Target: ASCH domain-containing protein, from Bacteria: MQNYPEKTCSIDRLVTHTKLVEAALAGKKTQQRRNGVYGYPNEEFELEGVTFVITDLKQERLGDMTDVEAQAEGYPTLAMYKDLILRMHAGMKWDDDGVAWVHSFAIK
Starting binder, the first parent: SLFEEVEKAMKKYKDFMDDAKKKNMSYEEYFKENREKAESILDELIEEYSKNKGSEEFSEEEQEELEEMIFYLFMVLLELQ

The predicted pose of the binder on its target:
Amino acid sequence: MQNYPEKTCSIDRLVTHTKLVEAALAGKKTQQRRNGVYGYPNEEFELEGVTFVITDLKQERLGDMTDVEAQAEGYPTLAMYKDLILRMHAGMKWDDDGVAWVHSFAIK
Amino acid sequence: SLFEEVEKAMKKYKDFMDDAKKKNMSYEEYFKENREKAESILDELIEEYSKNKGSEEFSEEEQEELEEMIFYLFMVLLELQ
Repeated sequence: MQNYPEKTCSIDRLVTHTKLVEAALAGKKTQQRRNGVYGYPNEEFELEGVTFVITDLKQERLGDMTDVEAQAEGYPTLAMYKDLILRMHAGMKWDDDGVAWVHSFAIK
Repeated sequence: SLFEEVEKAMKKYKDFMDDAKKKNMSYEEYFKENREKAESILDELIEEYSKNKGSEEFSEEEQEELEEMIFYLFMVLLELQ
């Protein structure tokens, strides 16, 4: 429970890119996947002056994602989420057995 | 060089976005009116990102700037579908 691995990056880097920040501020984006931990439960961060809090932190398999998880990431569908990622990383295959650290958050 | 092609692609994006400003149009309106060019720029940005990711010549700052351009175009074009 409290035995999370050490952070691999600052919590202030958890949510970046203008459109994804907009989605978080609108309450549409509630999760951010990263390969490592950027923040622990109850830690706070700011997006454009608005305070958010980490509400949950867990590992999930990429193969378990559905449209629901993609929408929580701020994308309309899983297919579109995967399309962008795979196009940006030529030669990469989507690894269903890959895991990510899922940071759930809400406006404080 | 590969780095020069990244800079050329980023300049195309910047000129495209500046043209919207010169025409006093929102980016949403401008992308709708110029969808084919926006899609072409997006494809070029993604290609250069993919080719250069992991290169020592591709700084973290430049990678993040290119990612911002890609994510912005991608998401606005999705909203217009």
Every structure and every ranking here is computed, resting on how a structure prediction model rates each interface, and nothing has been measured in a laboratory.

## Trial 1: position 28

The substitution is E to D at position 28 of the binder, on helix 2. In the parent, E28 has no steady contact with the target. The swap keeps the negative charge and shortens the side chain.

The variant ranks about the same as the parent, so E28 stays. D28 also finds no steady partner. Elsewhere, the binder's F71 gains packing on target L20, while I46 loses M88 and Y72 loses T18. A likely reason for the level result is that the charge is unchanged at a site that does not touch the target.

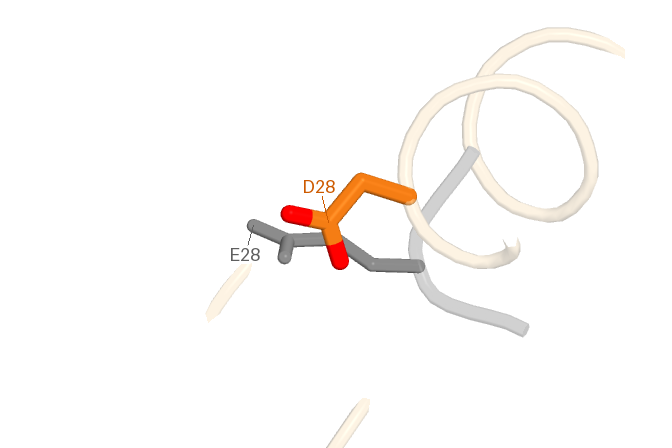
E to D at position 28, with the old side chain in gray and the new one in orange; no target residue (blue) is close enough to be drawn. In every panel, a dashed line is a polar contact in that particular model; a bond that most other predictions lack is treated as absent in the text.

## Trial 2: position 53

The substitution is K to E at position 53, in the loop between helices 2 and 3. K53 packs against the target's H89, in a loop that follows one of the target's helices. The change turns a positive side chain into a negative one.

The variant ranks better than the parent and becomes the new parent, so E53 is carried forward. E53 still packs on H89 and now hydrogen-bonds to it as well. One contact is lost: the binder's S50 no longer hydrogen-bonds to the backbone of A90. The gain probably reflects a carboxylate being a better polar partner for histidine than a lysine is.

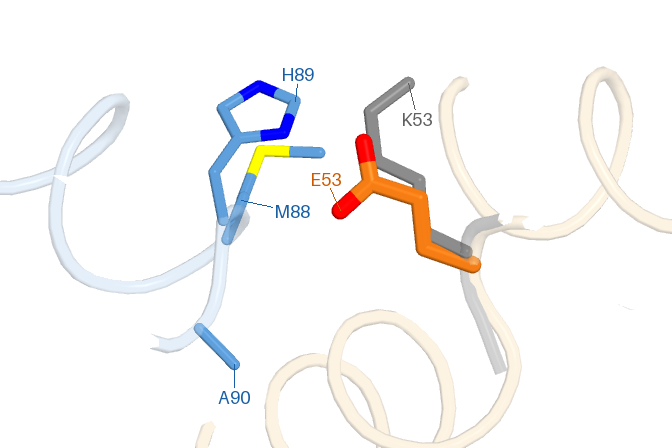
K to E at position 53, drawn with target residues M88, H89 and A90.

## Trial 3: position 75

The substitution is M to F at position 75, on helix 3. M75 packs on the target's K19 and Y75. (Both chains have a residue 75: the binder's is M75, the target's is Y75.) A flexible greasy side chain gives way to a flat aromatic one.

This variant is predicted to bind more tightly than the parent. It becomes the new parent, now carrying E53 and F75. F75 keeps K19 and Y75 and adds the target's L20, while the binder's S50 gains packing on M88. The likely reason is that an aromatic ring suits a patch made of a leucine, a tyrosine and the carbon chain of a lysine.

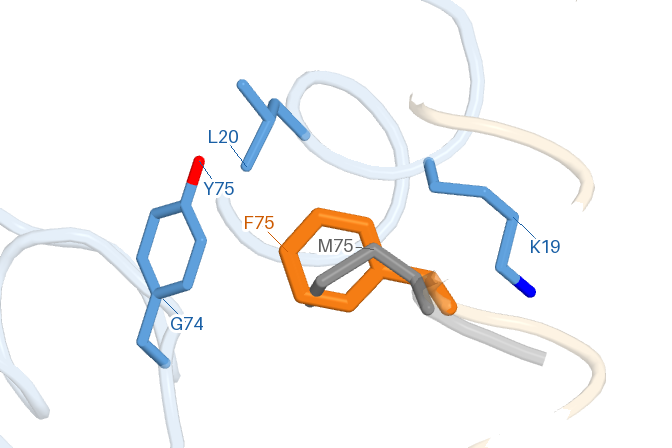
M to F at position 75, drawn with target residues K19, L20, G74 and Y75.

## Trial 4: position 75 again

The substitution is F to Y at position 75. In the parent, F75 packs on the target's K19, L20 and Y75. Tyrosine keeps the ring and adds a hydroxyl group.

The variant ranks far worse, and the parent keeps F75. The contacts alone do not explain this: the binder's Y75 holds all three packing partners and even gains a hydrogen bond to the backbone of the target's G74. One possibility is that a polar hydroxyl is costly at a largely greasy site, and that the extra bond does not repay it.

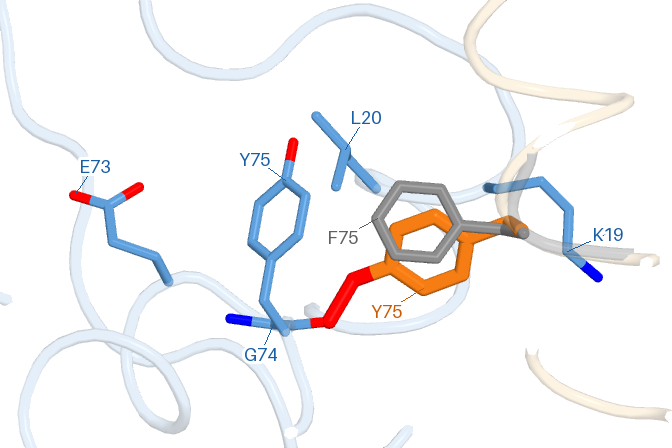
F to Y at position 75, drawn with target residues K19, L20, E73, G74 and Y75.

## Trial 5: position 78

The substitution is L to N at position 78, near the end of helix 3. L78 packs on the target's P76 and M80. Asparagine is smaller and polar.

The ranking hardly moves, and L78 remains in the parent. N78 keeps M80 but loses P76. Around it, the binder's E60 forms a salt bridge with the target's R13 and F74 reaches M80, while E79 comes close to the target's E22, a pairing of like charges. The lost greasy contact may be offset by these shifts, though the contacts cannot settle it.

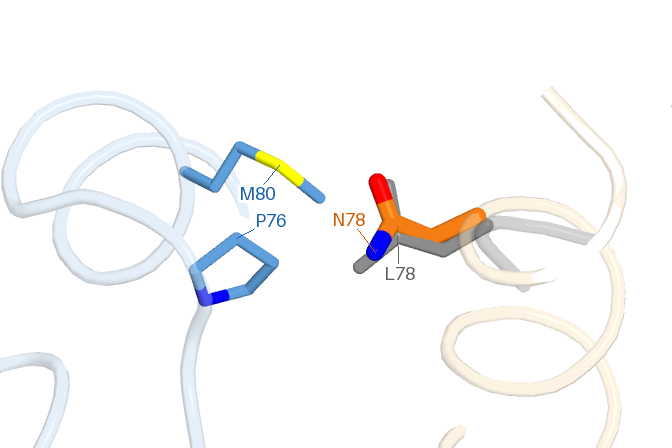
L to N at position 78, drawn with target residues P76 and M80.

## Trial 6: position 50

The substitution is S to W at position 50, on helix 2. S50 is a small side chain resting on the target's M88 and A90. Tryptophan is the largest side chain there is.

The variant is predicted to bind far more weakly than the parent, which keeps S50. W50 holds A90 but loses M88. The binder's Y72 also loses T18, and E79 ends up near the like-charged E22 of the target. The probable cause is size: a bulky side chain seems not to fit where a small one sits closely.

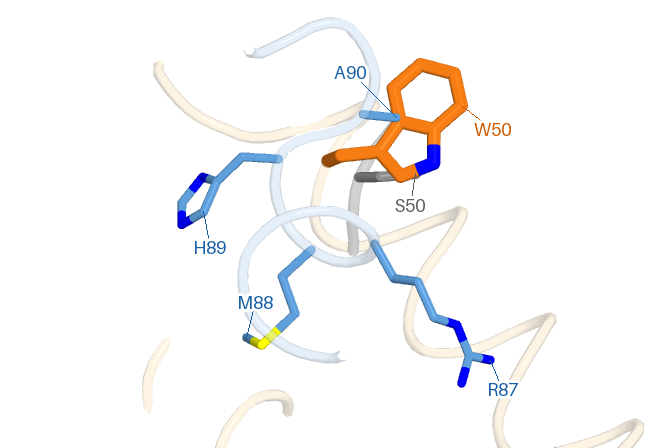
S to W at position 50, drawn with target residues R87, M88, H89 and A90.

## Trial 7: position 43

The substitution is D to N at position 43, on helix 2. D43 forms a salt bridge with the target's R87. Asparagine is close in size but carries no charge.

The two designs rank about level, and D43 stays. N43 keeps hold of R87 through a hydrogen bond, and the binder's Y72 loses its packing on T18. It appears that a polar link to this arginine can stand in for the full charge pair, at least as the model sees it.

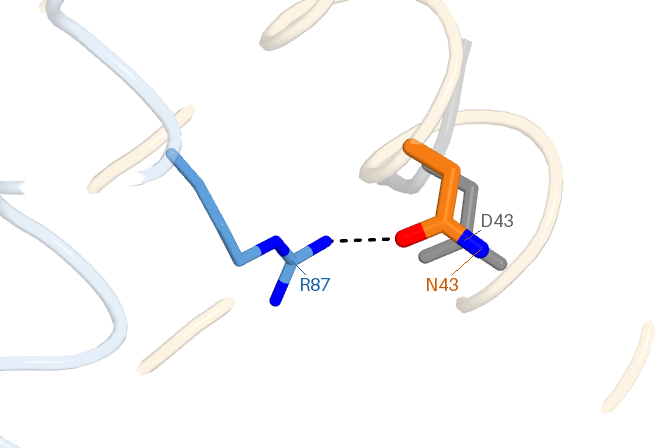
D to N at position 43, drawn with target residue R87.

## Trial 8: position 8

The substitution is K to S at position 8, on helix 1. K8 makes no steady contact with the target. The change removes a long, positively charged side chain.

The variant ranks no differently from the parent in any meaningful way, and K8 stays. S8 touches nothing on the target either, and no other contact changes. The simplest reading is that this position lies outside the interface.

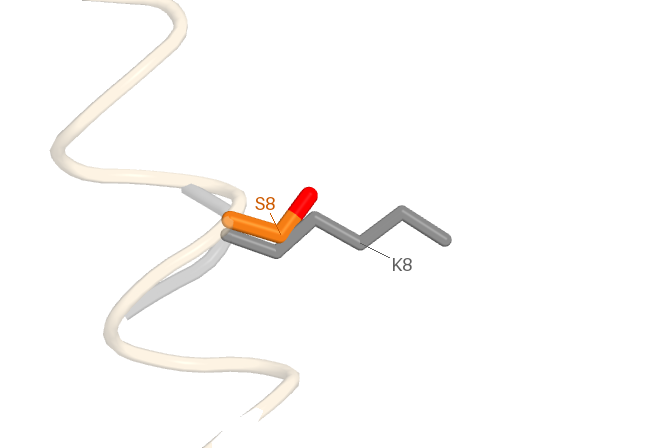
K to S at position 8; no target residue is close enough to be drawn.

## Trial 9: position 75 once more

The substitution is F to S at position 75. As before, the parent's F75 packs on the target's K19, L20 and Y75. Serine is small and polar, with no ring.

The variant ranks far worse than the parent, and F75 holds its place. S75 packs only on K19, so L20 and the target's Y75 lose their partner here. The likely reason is the loss of greasy bulk, which a serine cannot replace.

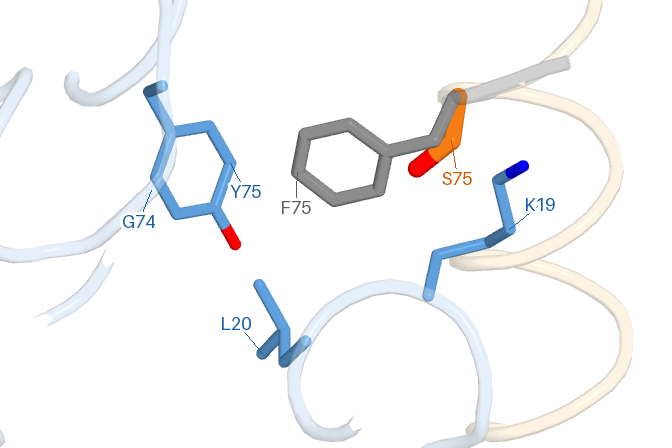
F to S at position 75, drawn with target residues K19, L20, G74 and Y75.

## Trial 10: position 46

The substitution is I to T at position 46, on helix 2. I46 packs on the target's R87 and M88. Threonine has a similar branched shape but is more polar.

The result is about even, and I46 remains. T46 keeps R87 and loses M88. Elsewhere, the binder's L42 picks up R87 and F74 picks up M80, while S50 loses M88, Y72 loses T18 and V76 loses K19. Perhaps the similar shape lets the site tolerate a more polar side chain, but with so many small shifts the cause is unclear.

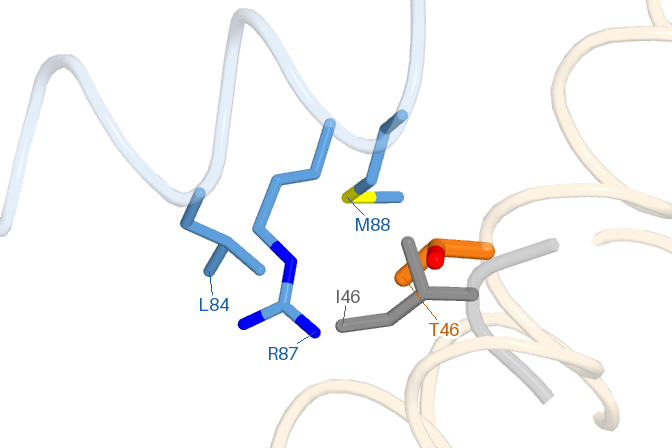
I to T at position 46, drawn with target residues L84, R87 and M88.

## Trial 11: position 60

The substitution is E to G at position 60, on helix 3. E60 makes only slight contact with the target's R13. Glycine has no side chain at all.

The variant ranks about the same, and the parent keeps E60. G60 has no steady contact with the target. The small effect fits how little E60 was contributing to begin with.

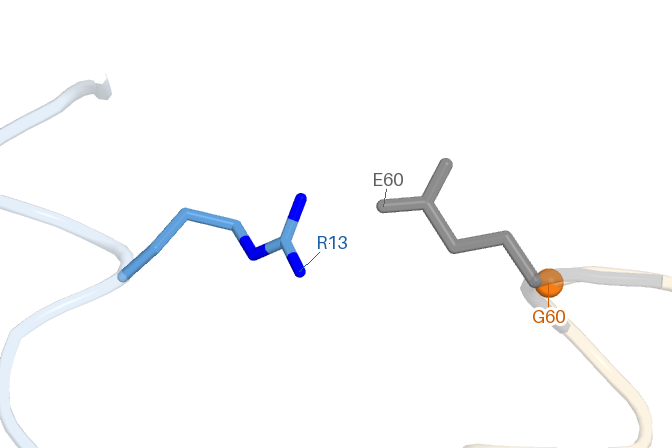
E to G at position 60, drawn with target residue R13.

## Trial 12: position 74

The substitution is F to V at position 74, on helix 3. F74 packs on the target's Y75 and L84. Valine is still greasy but much smaller, and it has no ring.

The variant ranks worse than the parent, so F74 stays. V74 keeps L84, gains R87 and loses the target's Y75. The surroundings rearrange too: D43 loses its salt bridge with R87, and I46 loses both R87 and M88. In return, E28 forms a salt bridge with K19, E68 hydrogen-bonds to H17, and F75 reaches M80. A smaller side chain probably fills this site less well, and the new contacts do not make up for it.

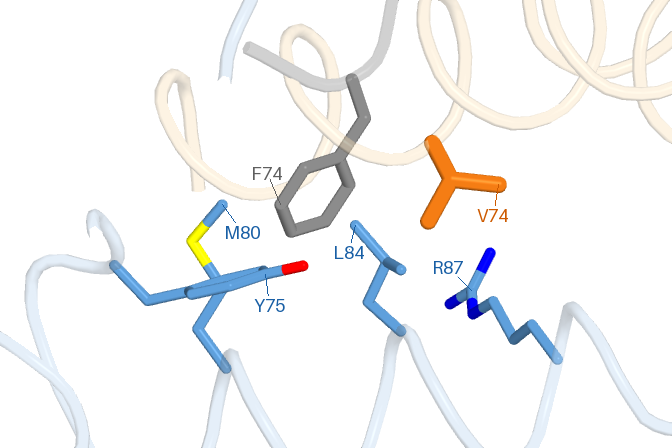
F to V at position 74, drawn with target residues Y75, M80, L84 and R87.

## Trial 13: position 53 again

The substitution is E to D at position 53. In the parent, E53 both packs on and hydrogen-bonds to the target's H89. Aspartate carries the same charge on a shorter side chain.

The variant ranks on a par with the parent, which keeps E53. D53 retains the hydrogen bond to H89 but not the packing. This suggests that the acidic group matters more here than the length of the side chain.

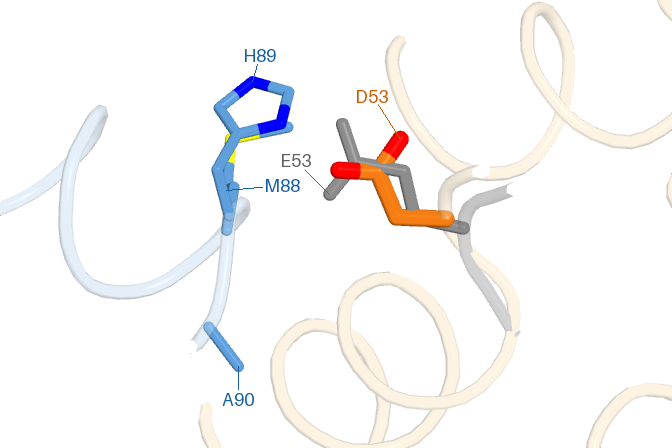
E to D at position 53, drawn with target residues M88, H89 and A90.

## Trial 14: position 78 again

The substitution is L to M at position 78. L78 packs on the target's P76 and M80. Methionine is also greasy, but longer and more flexible.

There is little to separate the variant from the parent, and L78 stays. M78 keeps both partners, while E60 forms a salt bridge with R13 and F74 gains M80. One greasy side chain probably replaces another here at little cost.

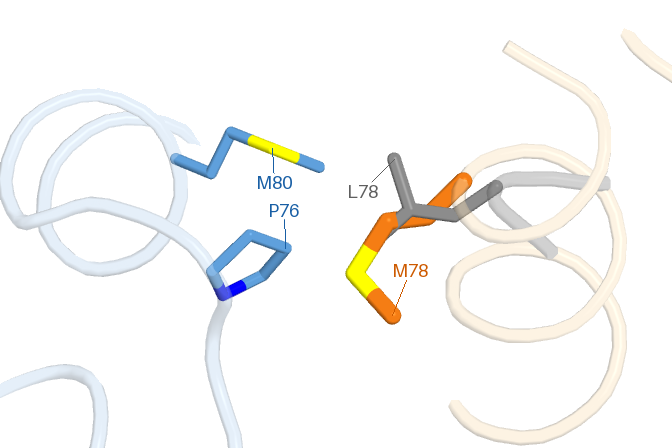
L to M at position 78, drawn with target residues P76 and M80.

## Trial 15: position 71

The substitution is F to M at position 71, on helix 3. F71 sits amid several target residues, packing on H17, L20, L84 and M88. Methionine is greasy but lacks the ring.

The ranking is about the same, and the parent keeps F71. M71 holds H17, L20 and L84 and gives up M88. A flexible greasy side chain seems able to cover most of what the ring covers.

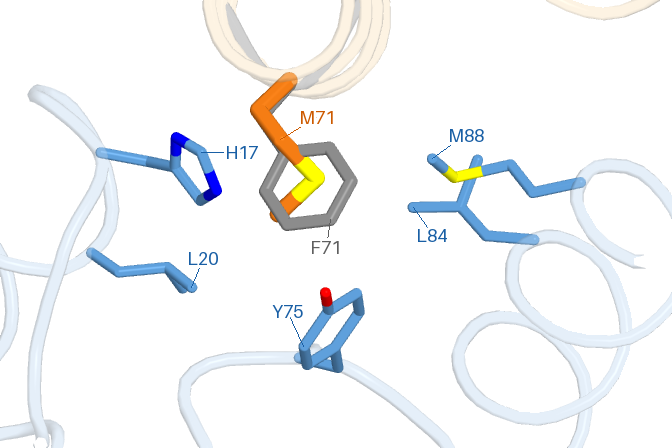
F to M at position 71, drawn with target residues H17, L20, Y75, L84 and M88.

## Trial 16: position 46 again

The substitution is I to L at position 46. I46 packs on the target's R87 and M88. Leucine has the same size and greasiness in a different shape.

The variant ranks level with the parent, and I46 stays. L46 keeps both partners. Nearby, F74 gains M80, I70 loses M88 and Y72 loses T18. So close a swap in size and character would be expected to change little.

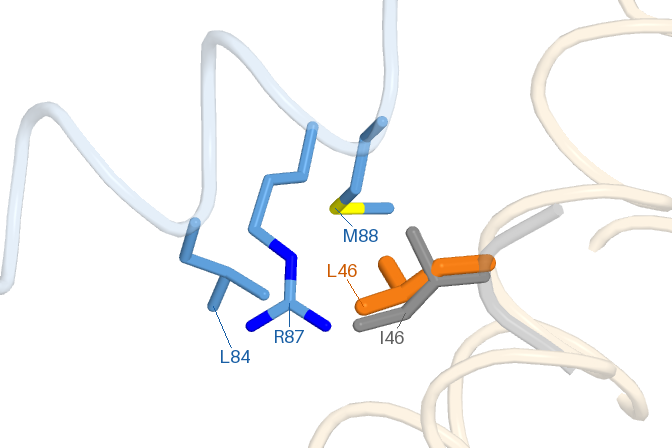
I to L at position 46, drawn with target residues L84, R87 and M88.

## Trial 17: position 72

The substitution is Y to F at position 72, on helix 3. Y72 packs on the target's T18 and K19. Phenylalanine keeps the ring and drops the hydroxyl.

Predicted binding is about unchanged, and Y72 remains. F72 still packs on K19 but no longer on T18. The ring probably supplies most of what this position offers, since the hydroxyl goes without a visible penalty.

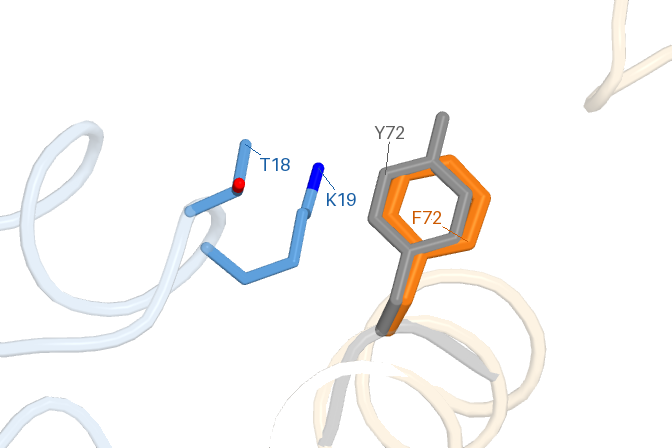
Y to F at position 72, drawn with target residues T18 and K19.

## Trial 18: position 70

The substitution is I to H at position 70, on helix 3. I70 packs on the target's M88. Histidine puts a polar ring in place of a greasy branched chain.

The variant ranks far worse, and the parent keeps I70. The model does not settle on a trustworthy placement for this version, so its new contacts cannot be read. A polar side chain may be poorly suited to a spot facing a methionine, but that rests on chemistry alone.

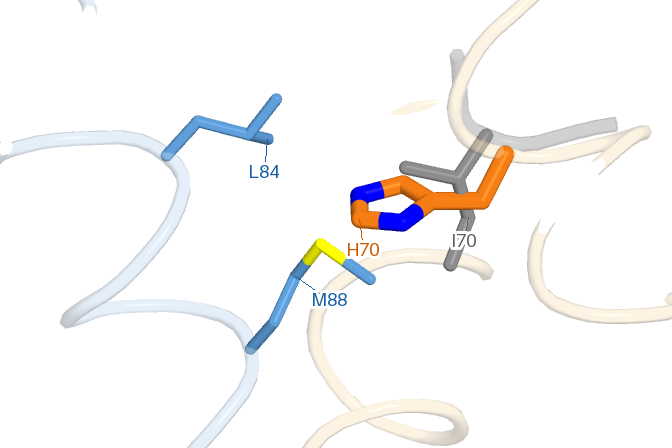
I to H at position 70, with the variant laid onto the earlier design's pose and target residues L84 and M88 drawn.

## The best design

The best design is the parent that emerges from trial 3. It differs from the starting binder by two substitutions, K to E at position 53 and M to F at position 75, and it ranks far better than the start.

Final binder: SLFEEVEKAMKKYKDFMDDAKKKNMSYEEYFKENREKAESILDELIEEYSKNEGSEEFSEEEQEELEEMIFYLFFVLLELQ

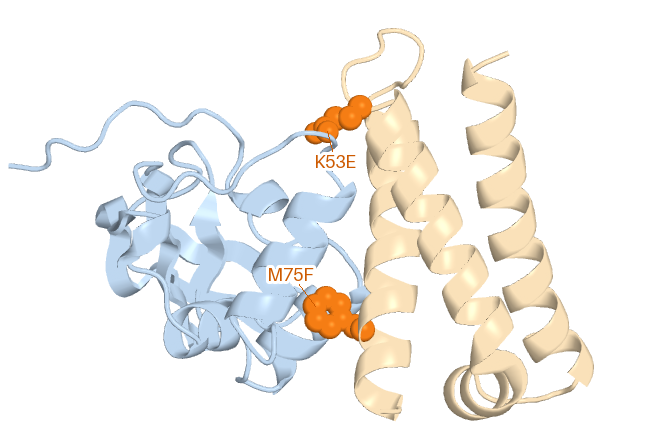
The whole final complex, with the target in pale blue, the binder in pale orange, and the side chains that differ from the start shown as orange spheres.

## What this target wants from a binder

The predictions favor a greasy helix 3 with polar contacts around it. Position 75 is the most demanding site tested: phenylalanine outranks methionine, while tyrosine and serine both fall far behind. Against K19, L20 and Y75 of the target, the advice is a ring without a hydroxyl. Position 74 also favors a large aromatic over valine. Position 70 favors isoleucine over histidine, though the reason is uncertain.

Positions 46, 71, 72 and 78 are more forgiving. Greasy replacements hold their rank at all four, and positions 46 and 78 even accept a polar one.

Around this core, the target offers groups for polar partners. An acid at position 53 suits H89, and glutamate and aspartate do about equally well. At position 43, either a charged or a neutral polar partner serves R87. E64 with R13, E68 with T18 and E79 with K19 are also modelled contacts, but no trial changes them, so their worth is untested.

What to avoid is bulk at position 50, where serine sits close to M88 and A90, and polar groups at positions 70 and 75. Positions 8, 28 and 60 touch the target little or not at all, and the substitutions tried there leave the ranking about level.